The target is an SMI1 / KNR4 family protein from Campylobacter, possibly a single domain of it.

Target sequence, whose residues carry no prefix below: MEWKYVKNTTIDRILEVEKQYNIKLPEDLKQCILSYNNGRPSYNIFDTQKTKNRTIKKLLSYNKEDKENIFTFANIIGEENKNCFPIAIDEFGNFICLQDNKIVLWLHETASVEFIANSFNEFLELLHK

Starting antibody Fv, with heavy (H:) and light (L:) chains each numbered sequentially: VH: EVQLVESGGGLIQPGGSLRLSCAASGLTIYKYYMHWVRQAPGKGLEWVSVLDLVGTQNYADSVKGRFTISRNNSKNTLYLQMNSLRAEDTAIYYCARQVDSYLHSWGQGTLVTVSS VL: DIQMTQSPSSVSASVGDRVTITCRASQGIYTRLAWYQQKPGKAPQLLIYAASNLASGVPPRFSGSGSGTDFTLTITSLQPEDFASYYCQQINESQIATFGGGTKVEIK

The predicted pose of the binder on its target:
């Protein structure tokens, strides 16, 4: 798996997000953010329990100065579903989210959630070309 | 109920400028990818432009450099600034809301006629 | 950009006929294909999404099929209200939408 367009972040920026949104991020996710913040994975196709051939565009950035960042999109999700925290976005404005320590796809229009994986590392293992 | 209402169309001479508006109700436009699509009289649908969730723009080659898509979030309104208009820009212009990979909601359209 | 080739450009048909419209993408798009119906003087309306799913309120005489590059819209028993133009469409990863050239379904 290759990652492109990485913009480095720091543990302090991750901790600031946890504090601001009153959330504890899983360690597997934090390690990926420290290595590949803002990154676009080369294997980007996955299925949910309900739909096939979904895509991940990129991880959301933990840096406020980056365009597609956690701070911009957490407000969108929080207005619709307070139990979903966005971690990535697809090309179509749907969000890959943490919900109850699981990885889900949040579909903006229907306010519905589709299960993907039980952990962030499991989600990465589902990605293919 | 979702409604998109376009306005600002009219008759203009070649080289002129117009700004189209798309006023939205029943949805918050900055939460969606928003598009302009046009249809010349008797012709098919032609995609014109998109504005993404963070304000990044994309355009069809035929309008690039002449048209600018934008929005005003406090007015919940999408815009298309059209400069250096040409006869081939004559069309009905629709705004449309993207849901997933599909244009789910469309306005009624506004007619732009470019002729001398 | 992904080009969408739609055929036929027009169909002359009678009420009760079966009508088939095809759409070909210049590269694979999985099932990310929509069909729109446009009646004269009206805006387009979503008919089918994800290649085969009917939009809300669309009668079951409409069906869509296909994946990859080749897609089909079928009307199994044409009704008077189905005389319209039909367009296929995809949106790519850069949110660039492309439409097929359209198919006008006319009364015979």
């Amino acid at each position: 798996m290759e990652w492109k367009y990485v913009k480095n972040t720091t543990i302090d920026r991750i901790l600031e997000v946890e504090k601001q949104y009153n959330i504890k991020l899983p360690e597997d996710l934090k390690q990926c953010i420290l290595s590949y913040n803002n990154g676009r994975p080369s294997y980007n196709i996955f299925d949910t329990q309900k739909t096939k051939n979904r895509t991940i565009k990129k991880l959301l950035s933990y840096n406020k100065e980056d365009k597609e960042n956690i701070f911009t999109f957490a407000n969108i999700i929080g207005e619709e579903n307070k139990n979903c925290f966005p971690i990535a976005i697809d090309e179509f404005g749907n969000f890959i989210c943490l919900q109850d320590n699981k990885i889900v796809l949040w579909l903006h229009e229907t306010a519905s959630v589709e299960f993907i994986a039980n952990s962030f590392n499991e989600f990465l293992e589902l990605l293919h070309k | 109920e979702v409604q998109l209402v376009e306005s600002g169309g009219g008759l203009i001479q070649p080289g002129g400028s117009l700004r189209l508006s798309c006023a939205a109700s029943g949805l918050t436009i900055y939460k969606y990818y928003m598009h302009w699509v046009r249809q010349a009289p008797g012709k098919g649908l032609e995609w014109v432009s998109v504005l993404d969730l963070v304000g990044t723009q994309n355009y069809a080659d035929s309008v690039k450099g002449r048209f600018t898509i934008s929005r005003n979030n406090s007015k919940n309104t999408l815009y298309l600034q059209m400069n250096s208009l040409r006869a081939e820009d004559t069309a009905i212009y629709y705004c449309a809301r993207q849901v997933d990979s599909y244009l789910h909601s469309w306005g009624q359209g506004t007619l732009v006629t470019v002729s001398s | 950009d992904i080009q969408m080739t739609q055929s036929p450009s027009s169909v002359s048909a009678s009420v009760g006929d079966r009508v088939t419209i095809t759409c070909r993408a210049s590269q694979g798009i999985y099932t990310r294909l929509a069909w729109y119906q446009q009646k004269p003087g009206k805006a387009p309306q979503l008919l089918i999404y994800a290649a085969s799913n009917l939009a809300s309120g669309v009668p079951p005489r409409f069906s869509g099929s296909g994946s990859g590059t080749d897609f089909t819209l079928t009307i199994t028993s044409l009704q008077p209200e189905d005389f319209a133009s039909y367009y296929c469409q995809q949106i790519n990863e850069s949110q660039i939408a492309t439409f097929g050239g359209g198919t006008k379904v006319e009364i015979k």

All structures and binding outcomes here are computer predictions, not measurements.

The first mutant combines H:Thr56→Leu in CDR-H2, where threonine grazes Lys67, with H:Val99→Ile in CDR-H3, where valine rests against Glu109. What happens to predicted binding is that it goes down relative to the starting design. No reliable bound structure emerges. Both swaps add greasy bulk beside a charged target residue, but their effects cannot be separated.

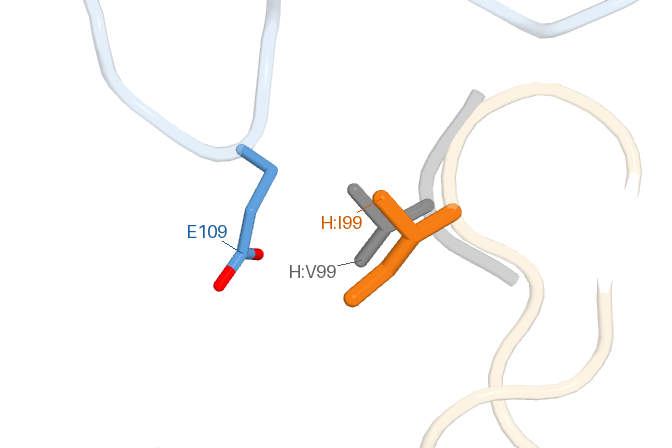
H:Val99→Ile beside Glu109, with the old side chain in gray, the new one in orange and the target's residues in blue. In every panel, a dashed line is a polar contact in that particular model; the text follows the consensus of the predictions, so the two can differ.

The next mutant pairs H:Asp100→Glu with L:Tyr30→Gly. The CDR-H3 aspartate forms a salt bridge with Arg54 and a hydrogen bond with Asn94, despite the like charge of nearby Asp90. The CDR-L1 tyrosine lies against Ile45 and Asn53. The thing to know about this pair is that it greatly weakens the modelled interaction. The antibody cannot be placed with confidence, and either the longer acid or the missing ring could be responsible.

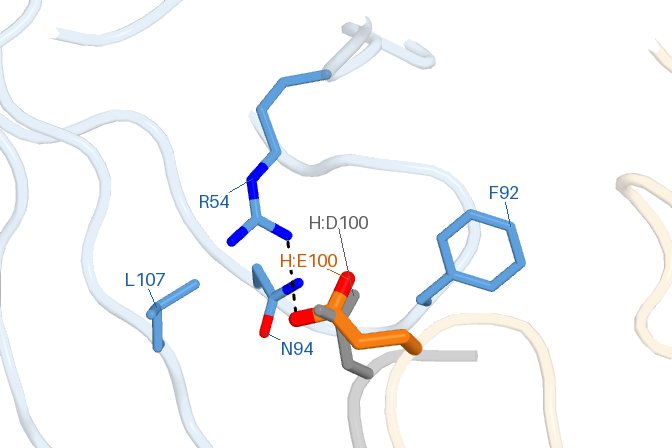
H:Asp100→Glu with Arg54, Phe92, Asn94 and Leu107.

L:Tyr30→Asp, on its own, replaces that ring over Ile45 and Asn53 with a short acid. The predicted outcome is a large loss of affinity. The binding mode becomes uncertain, plausibly because aspartate covers little surface and brings a charge next to nonpolar Ile45.

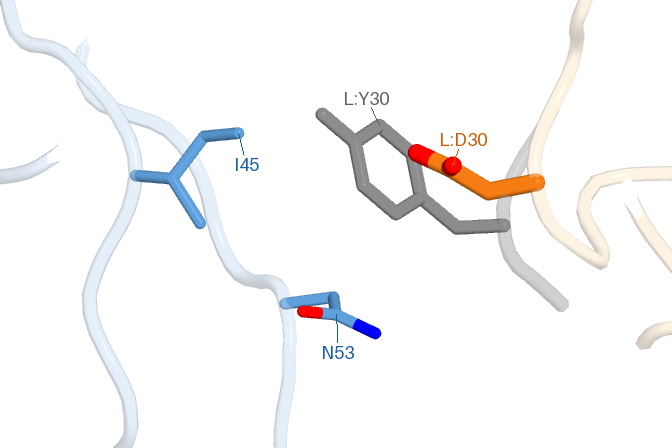
L:Tyr30→Asp with Ile45 and Asn53.

H:Val99→Thr and H:Ser101→Asn change CDR-H3 where valine meets Glu109 and serine meets Phe92. In the modelling, the pair appears to compromise binding severely. There is no trustworthy complex to inspect. Threonine makes position 99 more polar, and asparagine brings an amide to an aromatic surface, so either might disturb the packing.

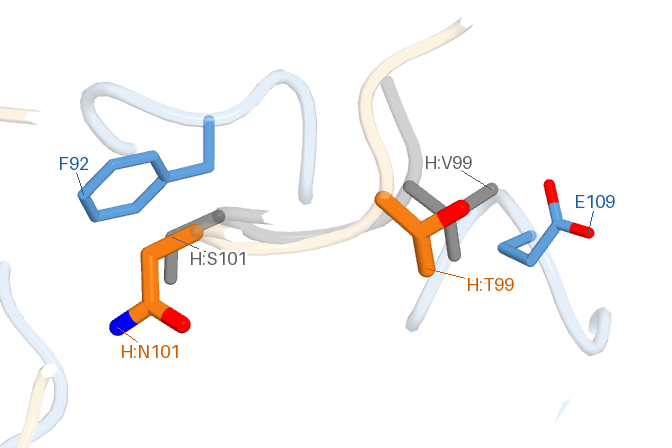
H:Val99→Thr and H:Ser101→Asn with Phe92 and Glu109.

Another mutant joins H:Tyr30→Phe in CDR-H1, where tyrosine brushes Ile76 and Glu79, to L:Ile91→Met in CDR-L3, where isoleucine leans on Phe92. Predicted binding stays about where it was. H:Phe30 makes no consistent contact, while L:Met91 still meets Phe92. A flexible nonpolar chain seems able to stand in for isoleucine, but the starting design remains the best design so far.

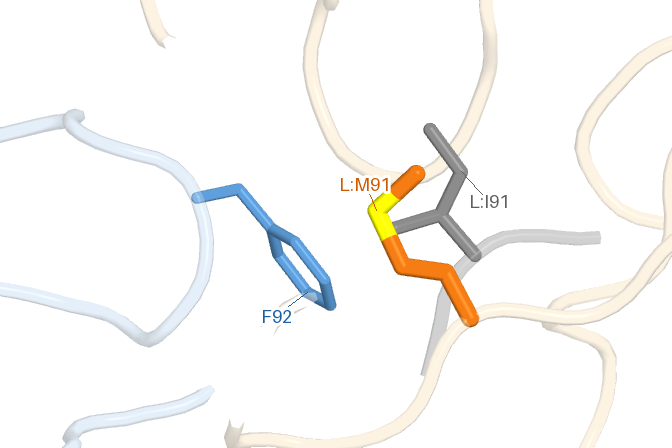
L:Ile91→Met beside Phe92.

H:Asp100→Glu now comes alone, lengthening the acid that engages Arg54 and Asn94. This swap sharply weakens the computed interaction, leaving no dependable bound arrangement. The charge is unchanged, so geometry is the likely issue: an extra methylene may carry the carboxylate past its partners or toward Asp90. This swap could by itself account for the earlier loss alongside L:Tyr30→Gly.

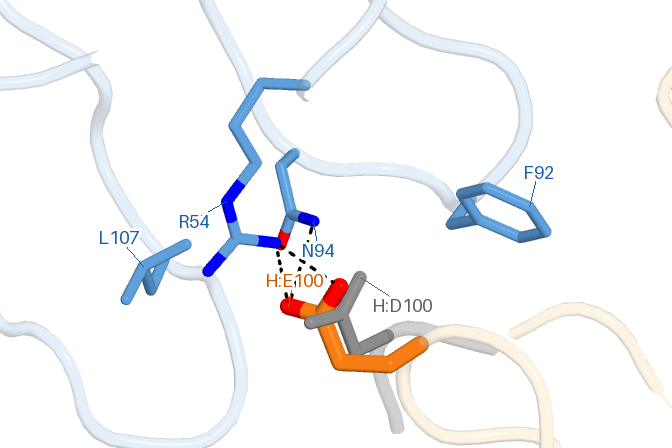
H:Asp100→Glu on its own, with Arg54, Phe92, Asn94 and Leu107.

H:Val54→Tyr puts an aromatic ring in CDR-H2, where valine nestles against Lys67, Glu68 and Phe73. The prediction is a large loss of affinity. The complex no longer settles into a clear arrangement, which suggests that a space suited to valine has no room for tyrosine.

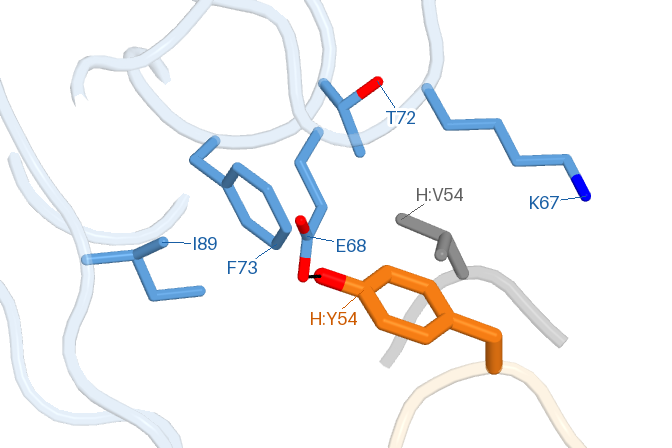
H:Val54→Tyr with Lys67, Glu68, Thr72, Phe73 and Ile89.

H:Tyr33→Leu comes together with L:Glu93→Gly. The CDR-H1 tyrosine lies along Glu91, Phe92 and Gly93 and hydrogen-bonds to the Glu91 backbone, while the CDR-L3 glutamate presses against Glu91. The pair appears to boost modelled binding greatly, and it becomes the best design so far. Both new residues only skim their old partners, but elsewhere H:Leu53 gains packing on Phe95 and H:Thr56 a hydrogen bond to Lys67. Smaller side chains may let CDR-H2 seat more closely, and removing an acid beside Glu91 may relieve repulsion. Neither swap can take the credit alone.

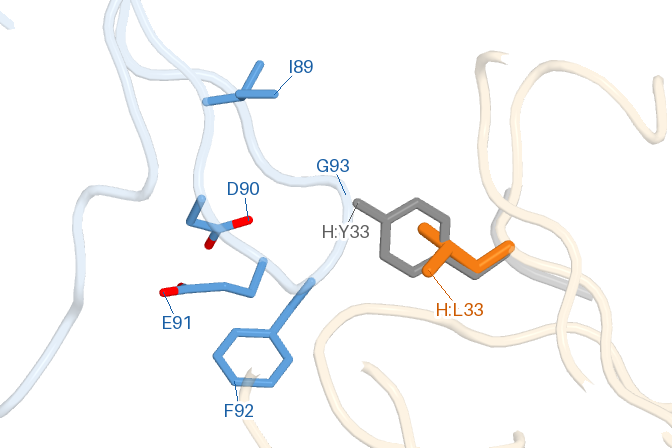
H:Tyr33→Leu with Ile89, Asp90, Glu91, Phe92 and Gly93.

On this new background, H:Leu33→His is paired with L:Tyr30→Phe. The leucine lightly touches the stretch from Glu91 to Gly93, and the tyrosine now rests on Asn53. Predicted binding goes down steeply. H:His33 packs against Phe92 and L:Phe30 against Ile45 and Asn53, yet the newly gained contacts with Phe95 and Lys67 disappear. H:Asp52 also leaves the like charge of Glu68, evidently without making up the loss. A ring at H:33 may hold CDR-H2 away from the target, although the missing hydroxyl at L:30 could matter too.

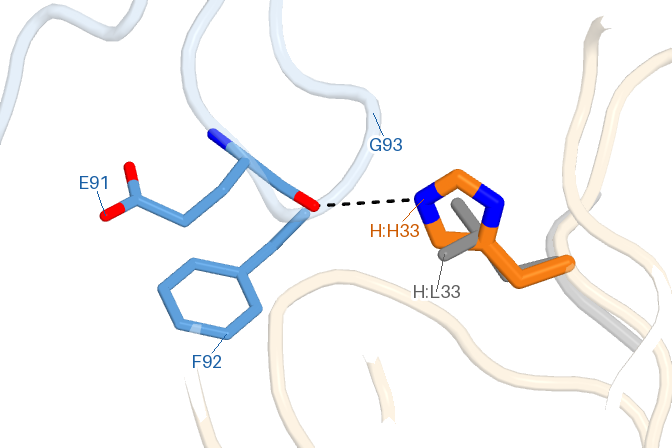
H:Leu33→His with Glu91, Phe92 and Gly93.

H:Asp100→Val and L:Arg32→Trp replace charged residues with nonpolar ones. The aspartate holds Arg54 and Asn94, and the CDR-L1 arginine hydrogen-bonds to the Asn53 backbone while lying against Phe92. Together the swaps greatly weaken the predicted interaction, and no convincing complex forms. Valine cannot make a salt bridge and tryptophan is unlikely to reproduce arginine's reach, so both are plausible causes.

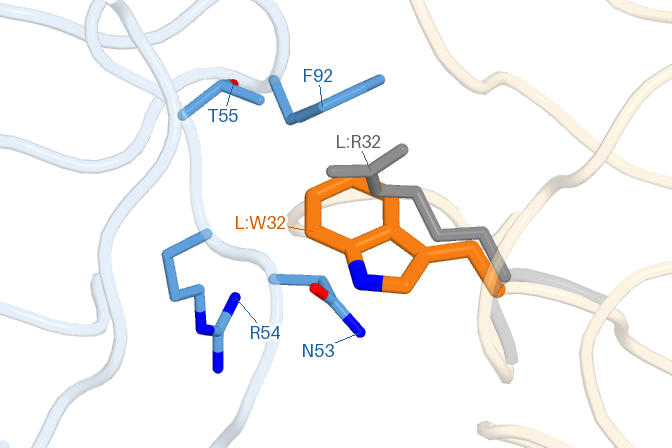
L:Arg32→Trp, with the mutant laid onto the earlier design's pose, among Asn53, Arg54, Thr55 and Phe92.

L:Ile91→Tyr offers Phe92 an aromatic neighbour in place of the isoleucine that packs against it. The expected outcome is a large loss of affinity. The antibody's placement becomes unreliable, and either the ring's bulk or its hydroxyl might be hard to accommodate.

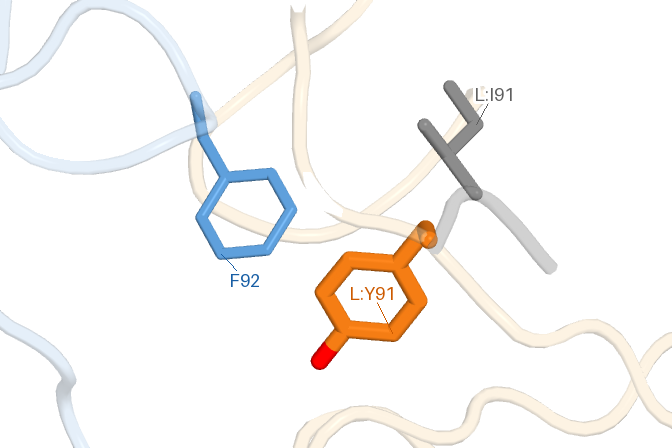
L:Ile91→Tyr beside Phe92.

L:Ile91→Phe replaces the same isoleucine against Phe92 with a ring that has no hydroxyl. In the modelling, it appears to compromise binding severely, again with no credible bound structure. Since methionine was tolerated in an earlier pair, the rigid, wide ring is the likelier problem for both aromatics.

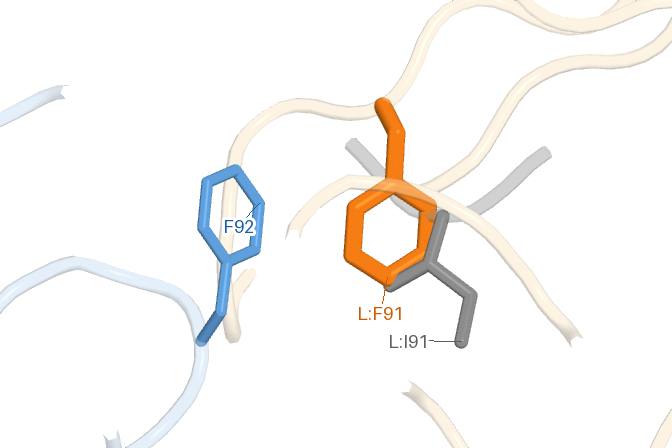
L:Ile91→Phe beside Phe92.

The next mutant combines H:Tyr30→His, where tyrosine now packs against Ile76, with H:Val54→Trp, where valine meets Lys67, Glu68 and Phe73. Computed binding falls a long way, and the complex is poorly defined. Crowding at H:54 would fit the earlier tyrosine result, though a contribution from the histidine cannot be excluded.

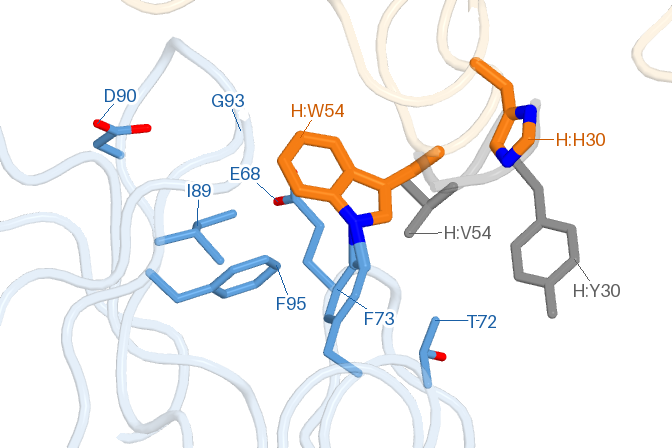
H:Val54→Trp and H:Tyr30→His with Glu68, Thr72, Phe73, Ile89, Asp90, Gly93 and Phe95.

L:Tyr30→Ala trims the ring that rests on Asn53 to a methyl group. This swap weakens the predicted interaction. The complex holds together, but alanine scarcely reaches Asn53, so the tyrosine probably supplies useful surface coverage.

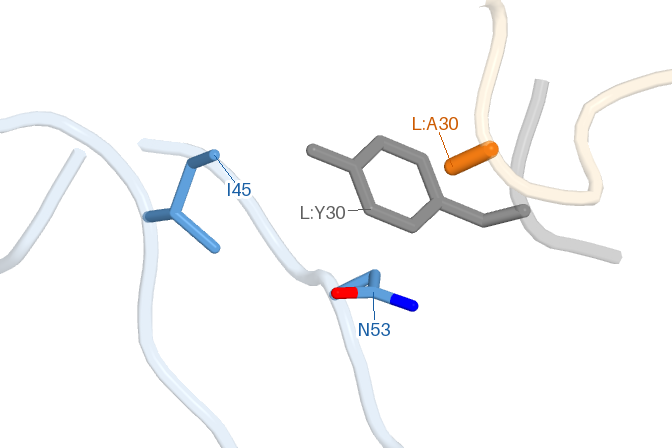
L:Tyr30→Ala with Ile45 and Asn53.

H:Ser101→Thr adds a methyl group to the serine that sits against Phe92. The predicted outcome is a gain of affinity, and this becomes the best design so far. Threonine keeps the Phe92 contact, and H:Leu33 now packs against that ring as well. The methyl probably fills a small gap while preserving the hydroxyl, something the asparagine in an earlier pair could not offer.

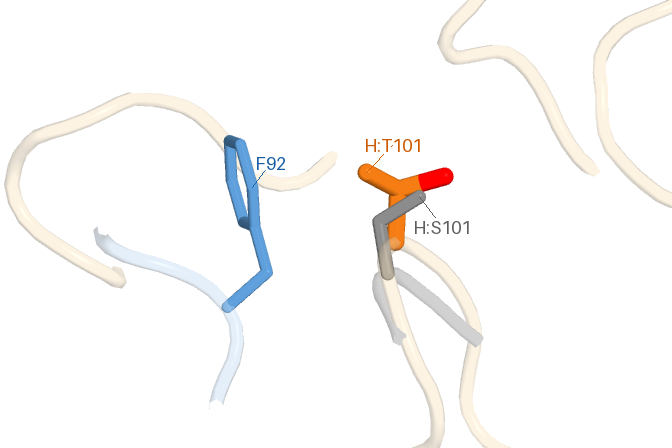
H:Ser101→Thr beside Phe92.

H:Thr56→Asp is combined with H:His104→Leu. The threonine hydrogen-bonds to Lys67, and the CDR-H3 histidine makes only glancing contact with Glu109. The pair appears to boost modelled binding, and both swaps are kept. H:Asp56 lies against Lys67 and forms a salt bridge with it, and H:Leu104 packs against Glu109, while H:Leu33 loses its packing on Phe92. Charge pairing and a closer fit along the glutamate are both plausible contributors, and their shares are unknown.

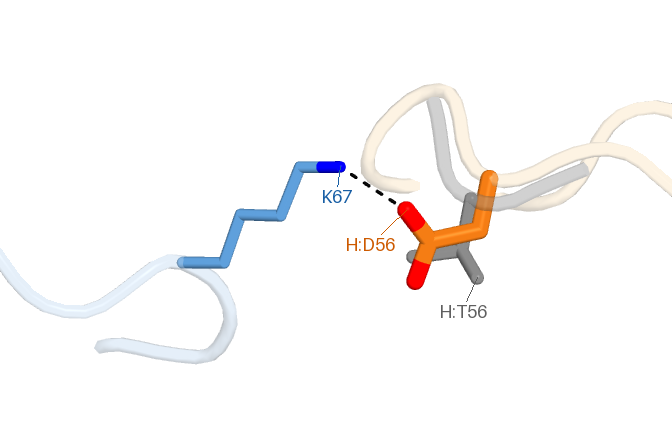
H:Thr56→Asp beside Lys67.

This mutant is the best design overall, carrying H:Tyr33→Leu, H:Thr56→Asp, H:Ser101→Thr, H:His104→Leu and L:Glu93→Gly. It is predicted to bind far better than the starting design, with a confidently modelled interface.

Final sequence: VH: EVQLVESGGGLIQPGGSLRLSCAASGLTIYKYLMHWVRQAPGKGLEWVSVLDLVGDQNYADSVKGRFTISRNNSKNTLYLQMNSLRAEDTAIYYCARQVDTYLLSWGQGTLVTVSS VL: DIQMTQSPSSVSASVGDRVTITCRASQGIYTRLAWYQQKPGKAPQLLIYAASNLASGVPPRFSGSGSGTDFTLTITSLQPEDFASYYCQQINGSQIATFGGGTKVEIK

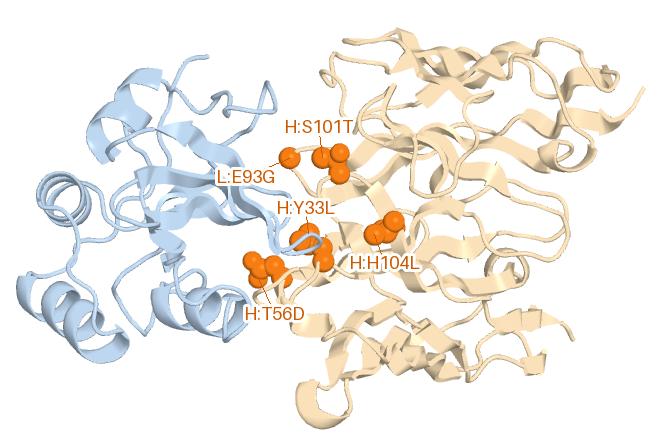
The whole final complex, with the target in pale blue, the binder in pale orange and the side chains that differ from the start as orange spheres.

The predictions favor closely sized side chains around the target's nonpolar surfaces. Phe92 is met by H:Thr101, L:Ile91 and L:Arg32, with threonine preferred to serine at H:101 and an aliphatic chain to a ring at L:91. The patch formed by Phe73, Ile76 and Phe95 takes H:Leu53, with compact H:Val54 alongside on Phe73 and H:Tyr30 on Ile76. At Asn53, the large ring of L:Tyr30 is favored over alanine or aspartate.

Around these surfaces, the predictions favor opposite charges at the right reach: aspartate at H:100 for Arg54 and Asn94, and aspartate at H:56 for Lys67, though the latter was tested only together with H:Leu104. H:Lys31 pairs with Glu80, and H:Arg97 with Glu109, which H:Val99 and H:Leu104 flank. H:Tyr32 rests on His108, and L:Arg32 and L:Gln95 bond to the backbone at Asn53 and Glu91. Of these supporting residues, H:Lys31, H:Tyr32, H:Leu53, H:Arg97 and L:Gln95 were never varied, so their value is inferred from contacts alone.

Near Glu91, the predictions favor leucine at H:33 together with glycine at L:93, even at the cost of direct contacts. They argue against aromatic rings at H:54 or L:91, a longer acid at H:100, and a small or acidic residue at L:30.